Target, a PadR family transcription regulator: MDDLTGFQRDLLVVAAGLDTPNGLDIKSDLETYYTGNINHGRLYPNLDTLVDKGLLEKTKADERTNHYLLTDRGKRELQSRREWEDQYVPTPADDSDGHPTARN

Starting nanobody, numbered sequentially along the chain: QVQLVESGGGLVQAGDSLRLSCAASGRTFIGGAMAWFRQAPGKEREFVAAIEQLYGDTYYADSVRGRFTISKDNAKNTVNLRMNSLKSEDTAIYYCAAARGSRRRRPSDPSAYNYWGQGTQVTVSS

Predicted starting complex, target first:
Amino acid sequence: MDDLTGFQRDLLVVAAGLDTPNGLDIKSDLETYYTGNINHGRLYPNLDTLVDKGLLEKTKADERTNHYLLTDRGKRELQSRREWEDQYVPTPADDSDGHPTARN
Amino acid sequence: QVQLVESGGGLVQAGDSLRLSCAASGRTFIGGAMAWFRQAPGKEREFVAAIEQLYGDTYYADSVRGRFTISKDNAKNTVNLRMNSLKSEDTAIYYCAAARGSRRRRPSDPSAYNYWGQGTQVTVSS
Repeated sequence: MDDLTGFQRDLLVVAAGLDTPNGLDIKSDLETYYTGNINHGRLYPNLDTLVDKGLLEKTKADERTNHYLLTDRGKRELQSRREWEDQYVPTPADDSDGHPTARN
Repeated sequence: QVQLVESGGGLVQAGDSLRLSCAASGRTFIGGAMAWFRQAPGKEREFVAAIEQLYGDTYYADSVRGRFTISKDNAKNTVNLRMNSLKSEDTAIYYCAAARGSRRRRPSDPSAYNYWGQGTQVTVSS
């Protein structure tokens, strides 16, 4: 994780959370968080870097598109990162995404 | 291509404990989630609990928090629901559900899940 750019880390997170995504799926989902658009010239080289580092696996979906799947190594790297972040910014148990704080 | 099989349902008395298991066959869900939902007669399907596969975070409906525990066994590709202090209101068909991805949808949303089991009946008498 320390050898990735912030953009590459964000791509890895989004890919891990999607069901069998292609590049456009990852782009569209990340753009709901970002303030700007992500062009193809930025997107695909950075996805390929994640594949080259063994964090994603690239499989052919059809003649023009590929799926990007989290590998076992990619899973371990994300888990390690979360554990490291929790030392500084802990995630409260009752404030998980599936338990809204305003529902009381 | 993914099949979910629930087991462990049955008839018990109020105050008893019961353990449900859900075995997933097919591909392992690296970045997905598994959940339990339940449906009582004449009611809508209701979220019970979920476990996220990547970080292991757990989520519970308020009606079961503190009584039910969801856990996973990665080696067997199973998810378990230990149900303690059962009440008659817990009587329902319990469904296992799974998703390959967990993108930004709440774990309590049934549309977040791609695969569903057939269900196992839990009946709490007394």

All structures and binding effects described here came from computation rather than measurement.

## Design 1: Y55M

With Y55M in the binder's CDR2, predicted binding weakened. The change replaced an aromatic ring with a flexible side chain. Neither this design nor the start had a reliable pose, so contacts could not explain the loss, and the start remained the running best.

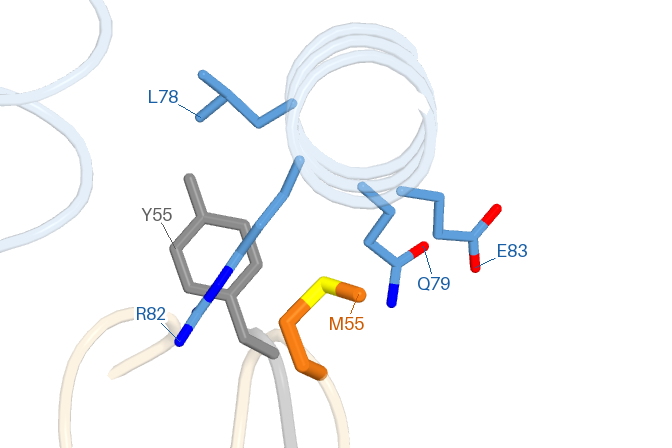
Y55M beside target Leu78, Gln79, Arg82 and Glu83, with the old side chain gray, the new one orange and target residues blue. These views use one predicted model apiece and draw its polar contacts as dashes; the description keeps to bonds found in a majority of the models.

## Design 2: Y55D/S102F

Once Y55D/S102F was made, the modelled interaction was undermined. CDR2 traded a ring for a negative charge, while CDR3 gained a bulky hydrophobic group. The pose stayed uncertain, and neither change could be singled out.

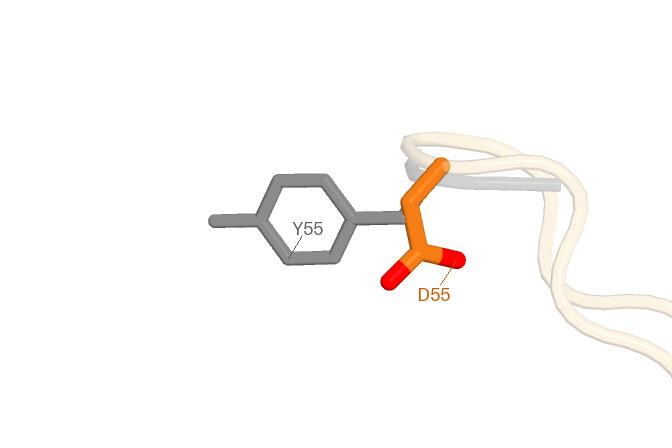
Y55D, with the old binder laid onto the new pose and no target residue near enough to draw.

## Design 3: L54F/Y59F

For a binder carrying L54F/Y59F, the predicted result was a loss of binding. These CDR2 changes enlarged one side chain and removed the hydroxyl from another, but there was no dependable pose in which to trace their effects.

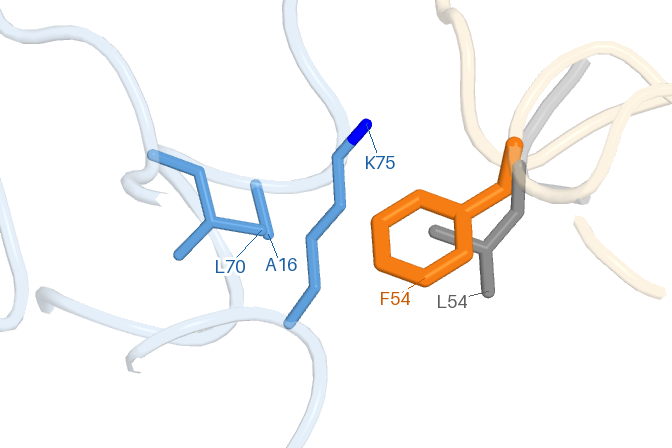
L54F near target Ala16, Leu70 and Lys75, with the old binder laid onto the new pose.

## Design 4: Q53G/Y55F/P107G

With Q53G/Y55F/P107G, computed binding fell. The two glycines may have loosened CDR2 and CDR3, though the unresolved pose left that untested. The phenylalanine could not be judged separately.

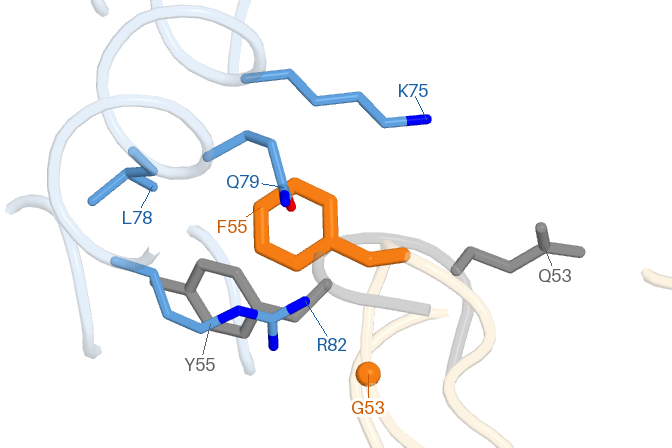
Y55F and Q53G with target Lys75, Leu78, Gln79 and Arg82.

## Design 5: R104L

Once R104L was made, the predicted interaction weakened. Leucine removed one positive charge from the arginine-rich CDR3. The binder still had no trustworthy placement, so the cause was unclear and the start was kept.

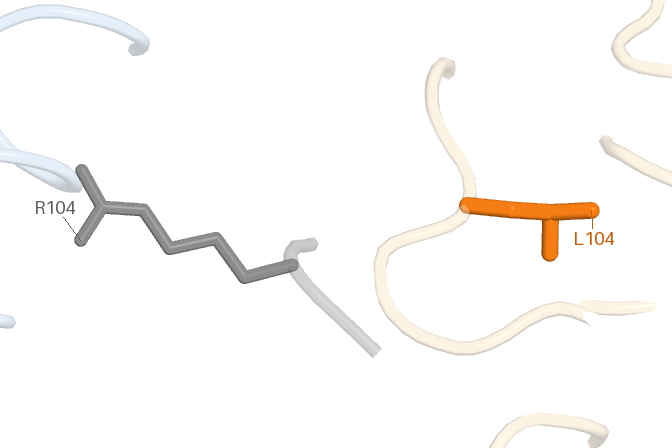
R104L, with the old binder laid onto the new pose and no target residue within drawing range.

## Design 6: I30Q

When the binder took on I30Q, the predicted result was an improvement in binding. A defined pose emerged, in which Gln30 of CDR1 hydrogen-bonded to the backbone of target Ala15 and Leu70 and lay against Leu69 and Leu70. Isoleucine's side chain cannot form such bonds, so a polar group here plausibly helped locate the loop. This became the running best.

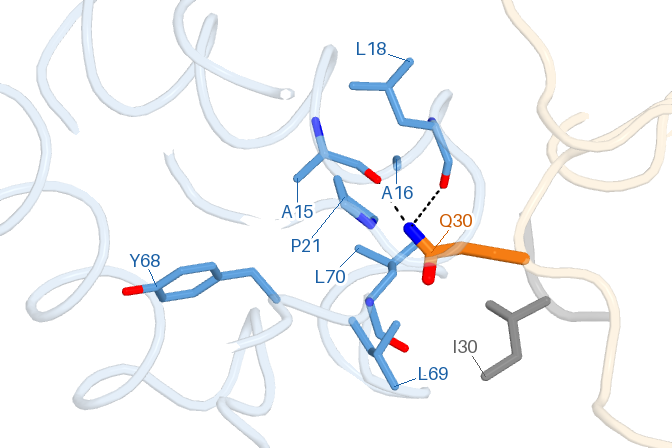
I30Q among target Ala15, Ala16, Leu18, Pro21, Tyr68, Leu69 and Leu70.

## Design 7: R105L

With R105L, predicted binding improved. Neither arginine nor leucine at this CDR3 position touched the target consistently, so contacts did not account for the gain. An effect on loop shape or overall charge was possible. The change was carried forward.

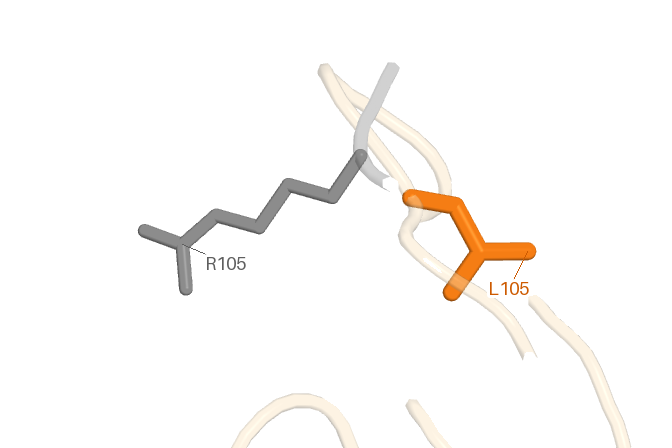
R105L, with no target residue close enough to be drawn.

## Design 8: L54F/Y55R

Once L54F/Y55R was made, the modelled interaction was severely undermined, and the pose became unreliable. In the running best, binder Leu54 had rested against target Lys75, with a backbone hydrogen bond to Gln79, while Tyr55 lay on Gln79 and Arg82. Phenylalanine may have crowded this helix, and arginine would have brought a positive charge near target Arg82. Either could have contributed, and both were dropped.

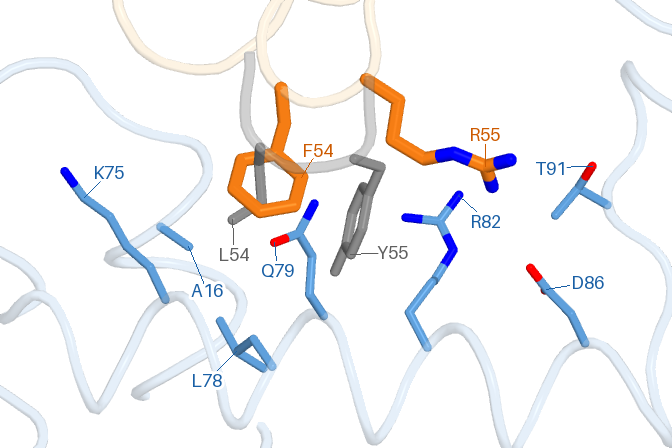
Y55R and L54F with target Ala16, Lys75, Leu78, Gln79, Arg82, Asp86 and Thr91.

## Design 9: Y55F/G101S/R106D

For a binder carrying Y55F/G101S/R106D, the predicted result was stronger binding. Phe55 kept the tyrosine's contacts with target Gln79 and Arg82 and added Leu78, a natural partner for a nonpolar ring. In CDR3, Gly101 had only grazed target Gly17, Leu18 and Asp19, whereas Ser101 hydrogen-bonded to the Gly17 backbone. Position 106 had no lasting contact before or after, and binder Tyr59 moved from target Gly98 to Thr101.

The added packing and hydrogen bond both offered explanations, but no change was isolated. All three entered the running best.

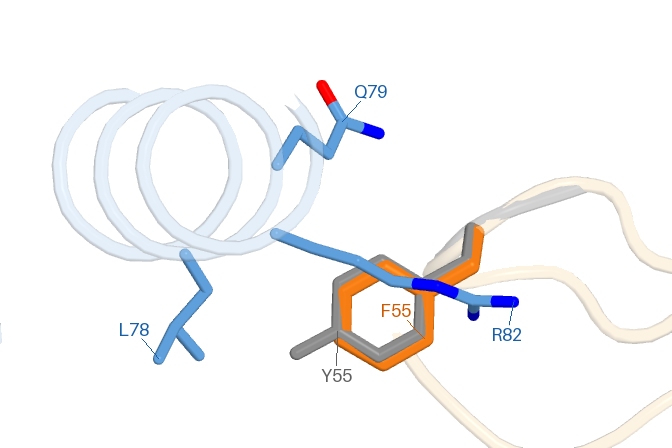
Y55F against target Leu78, Gln79 and Arg82.

## Design 10: R103K

With R103K in the binder's CDR3, predicted binding held steady. Lysine reproduced the arginine's salt bridge to target Asp29, its packing against Leu18 and Asp29, and its backbone-to-backbone hydrogen bond with Gly17. This suggested that a long, positive side chain mattered more than arginine's particular shape. The running best kept arginine.

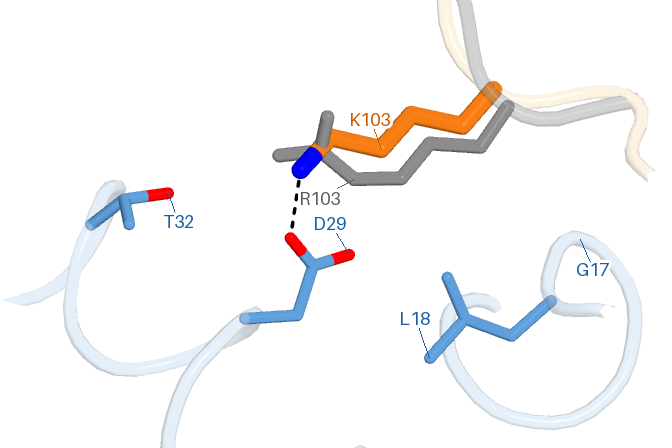
R103K with target Gly17, Leu18, Asp29 and Thr32.

## Design 11: F55V/R100Y/R103Y

Once F55V/R100Y/R103Y was made, the computed interaction deteriorated sharply, leaving no credible pose. Binder Arg100 and Arg103 had formed salt bridges with target Asp19 and Asp29 respectively, which neutral tyrosines could not replace. Valine also offered less surface than phenylalanine to cover target Leu78, Gln79 and Arg82. The loss could not be divided among the three changes, and none was kept.

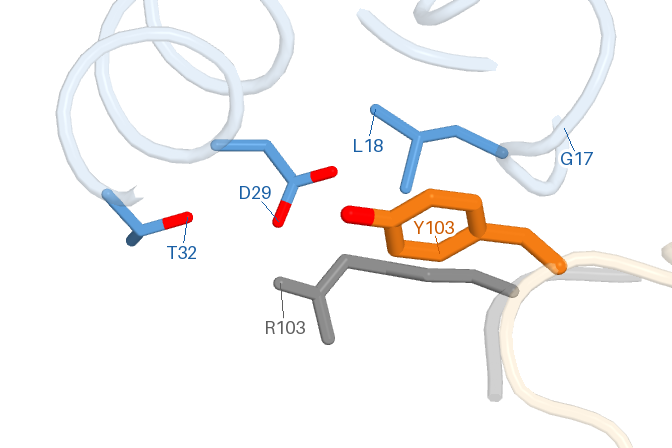
R103Y laid onto the earlier design's pose, with target Gly17, Leu18, Asp29 and Thr32.

## Design 12: D57E

When the binder took on D57E, the predicted result was a loss of binding. Asp57 in CDR2 had formed salt bridges with the target's Arg82 and Arg103 and touched its Ala102. Glutamate retained only a glancing contact with target Arg103. Since the charge was unchanged, the extra methylene probably put the carboxylate out of position. Aspartate stayed.

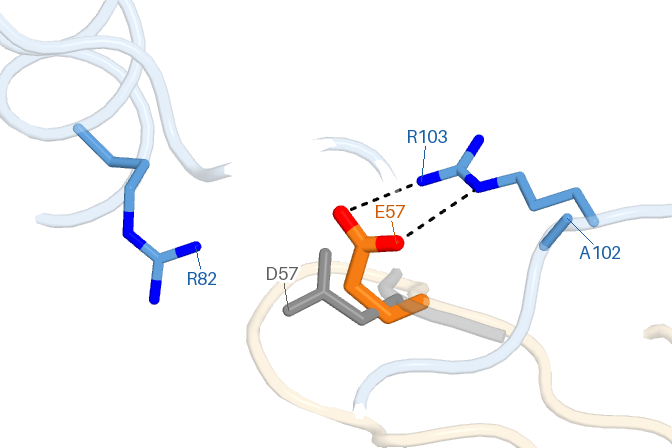
D57E near the target's Arg82, Ala102 and Arg103.

## Design 13: R103G

With R103G, predicted binding weakened greatly. The binder's backbone hydrogen bond to target Gly17 survived, but the Asp29 salt bridge and the packing against Leu18 and Asp29 disappeared. New contacts from binder Ser101 to target Leu18 and from binder Arg104 to target Thr32 did not compensate. Read alongside the tolerated lysine, this pointed to the long, charged side chain as a major contributor, and it was retained.

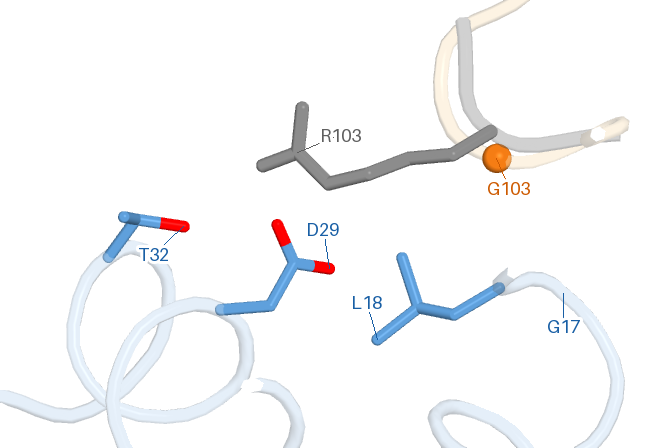
R103G beside target Gly17, Leu18, Asp29 and Thr32.

## Design 14: F55E

Once F55E was made, the predicted interaction was badly undermined, and the binder lost its defined pose. Phe55 had covered target Leu78, Gln79 and Arg82. Although glutamate might in principle have paired with Arg82, the result suggested that this patch favored a broad nonpolar surface over an opposite charge. Phenylalanine remained in the running best.

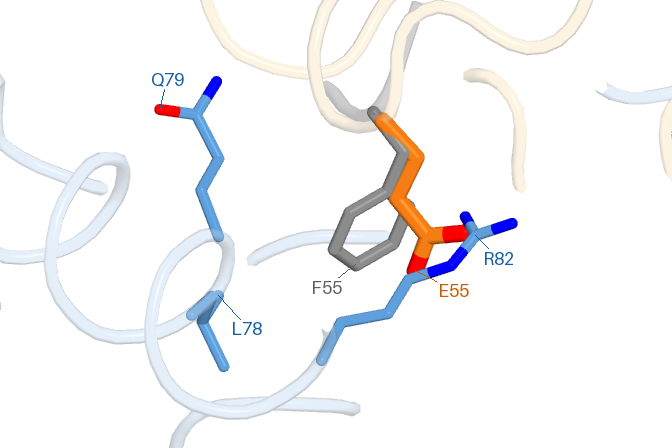
F55E laid onto the earlier design's pose, with target Leu78, Gln79 and Arg82.

## Design 15: L54I/R103W/P107L

For a binder carrying L54I/R103W/P107L, the predicted result was weaker binding. Ile54 kept the backbone hydrogen bond to target Gln79 but packed against Leu70 and Leu78 instead of Lys75. Trp103 touched only target Gly17, giving up the Asp29 salt bridge, the Leu18 contact and the backbone bond. Leu107 lost the proline's contact with target Pro100.

Elsewhere, binder Gln30 gained contacts with target Thr71 and Asp72, and binder Arg65 bonded to the backbone of target Asp97. Binder Tyr59 left target Thr101, and binder Ser102 lost its backbone bond to Gly17. The missing salt bridge fitted the earlier results at position 103, although the other changes may have shared responsibility. None was carried forward.

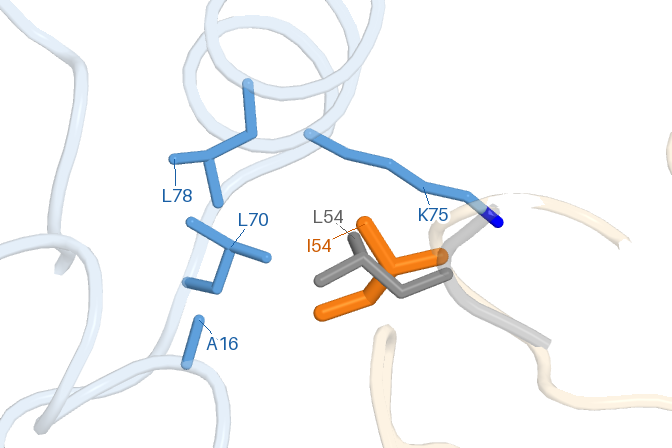
L54I with target Ala16, Leu70, Lys75 and Leu78.

## Design 16: Q30D/G31L

With Q30D/G31L in CDR1, predicted binding improved, and the pose shifted. In the running best, Gln30 had lain against target Leu70 and Lys75 and hydrogen-bonded to Asp72. Asp30 formed a salt bridge with Lys75, despite sitting near the like charge of Asp72. Gly31 had only brushed target Ala16, while Leu31 packed against Leu70 and Lys75.

Binder Leu54 gained packing against target Gln79, while Gln53 lost its backbone bond to Lys75 and Tyr59 left Thr101. The salt bridge and added hydrophobic contact probably outweighed these costs, though their shares were unknown. Both changes were kept.

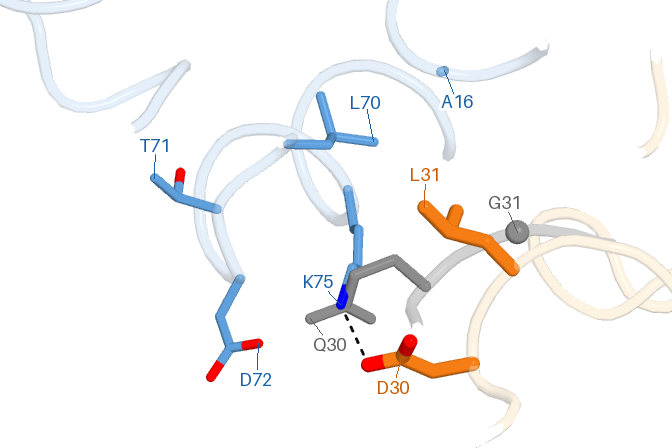
Q30D and G31L with target Ala16, Leu70, Thr71, Asp72 and Lys75.

## What the predictions favored

Design 16 was the best overall. It carried I30D/G31L/Y55F/G101S/R105L/R106D, had a confidently modelled interface and was predicted to bind far better than the start.

Final sequence: QVQLVESGGGLVQAGDSLRLSCAASGRTFDLGAMAWFRQAPGKEREFVAAIEQLFGDTYYADSVRGRFTISKDNAKNTVNLRMNSLKSEDTAIYYCAAARSSRRLDPSDPSAYNYWGQGTQVTVSS

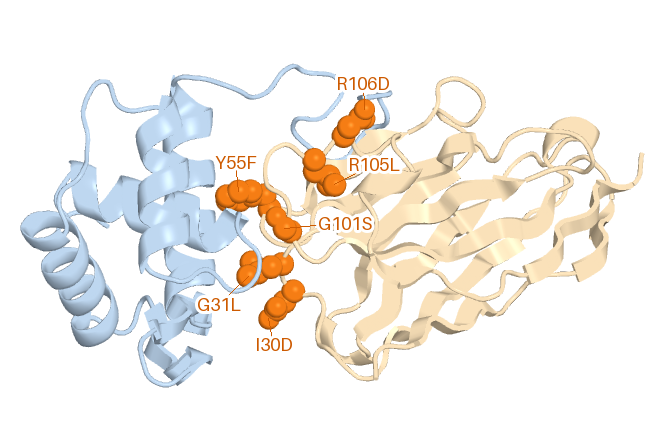
The final complex, with the target pale blue, the binder pale orange and side chains differing from the start as orange spheres.

Along the target helix from Lys75 to Arg82 and the neighboring Leu70, the predictions favored hydrophobic packing flanked by short acidic side chains. Binder Leu31 covered Leu70 and Lys75, Leu54 lay across Lys75, Leu78 and Gln79, and Phe55 covered Leu78, Gln79 and Arg82. On either side, binder Asp30 paired with Lys75 and Asp57 with Arg82.

Around target Gly17 to Asp19 and Asp29, they favored positive charges and hydrogen bonds to the backbone. Binder position 103 called for arginine or lysine to reach Asp29. Binder Arg27 and Arg100 both paired with Asp19, and the small, polar Ser101 bonded to Gly17, though none of these three was tested alone.

The clearest things to avoid were glutamate at binder positions 55 and 57 and glycine at 103. Aromatics at 103, phenylalanine at 54 and other charged residues at 55 also fared poorly, but only in combinations. The predictions did not favor removing CDR3 arginines indiscriminately: leucine helped at 105 but hurt at 104 in the poorly placed starting binder, and contacts explained neither result.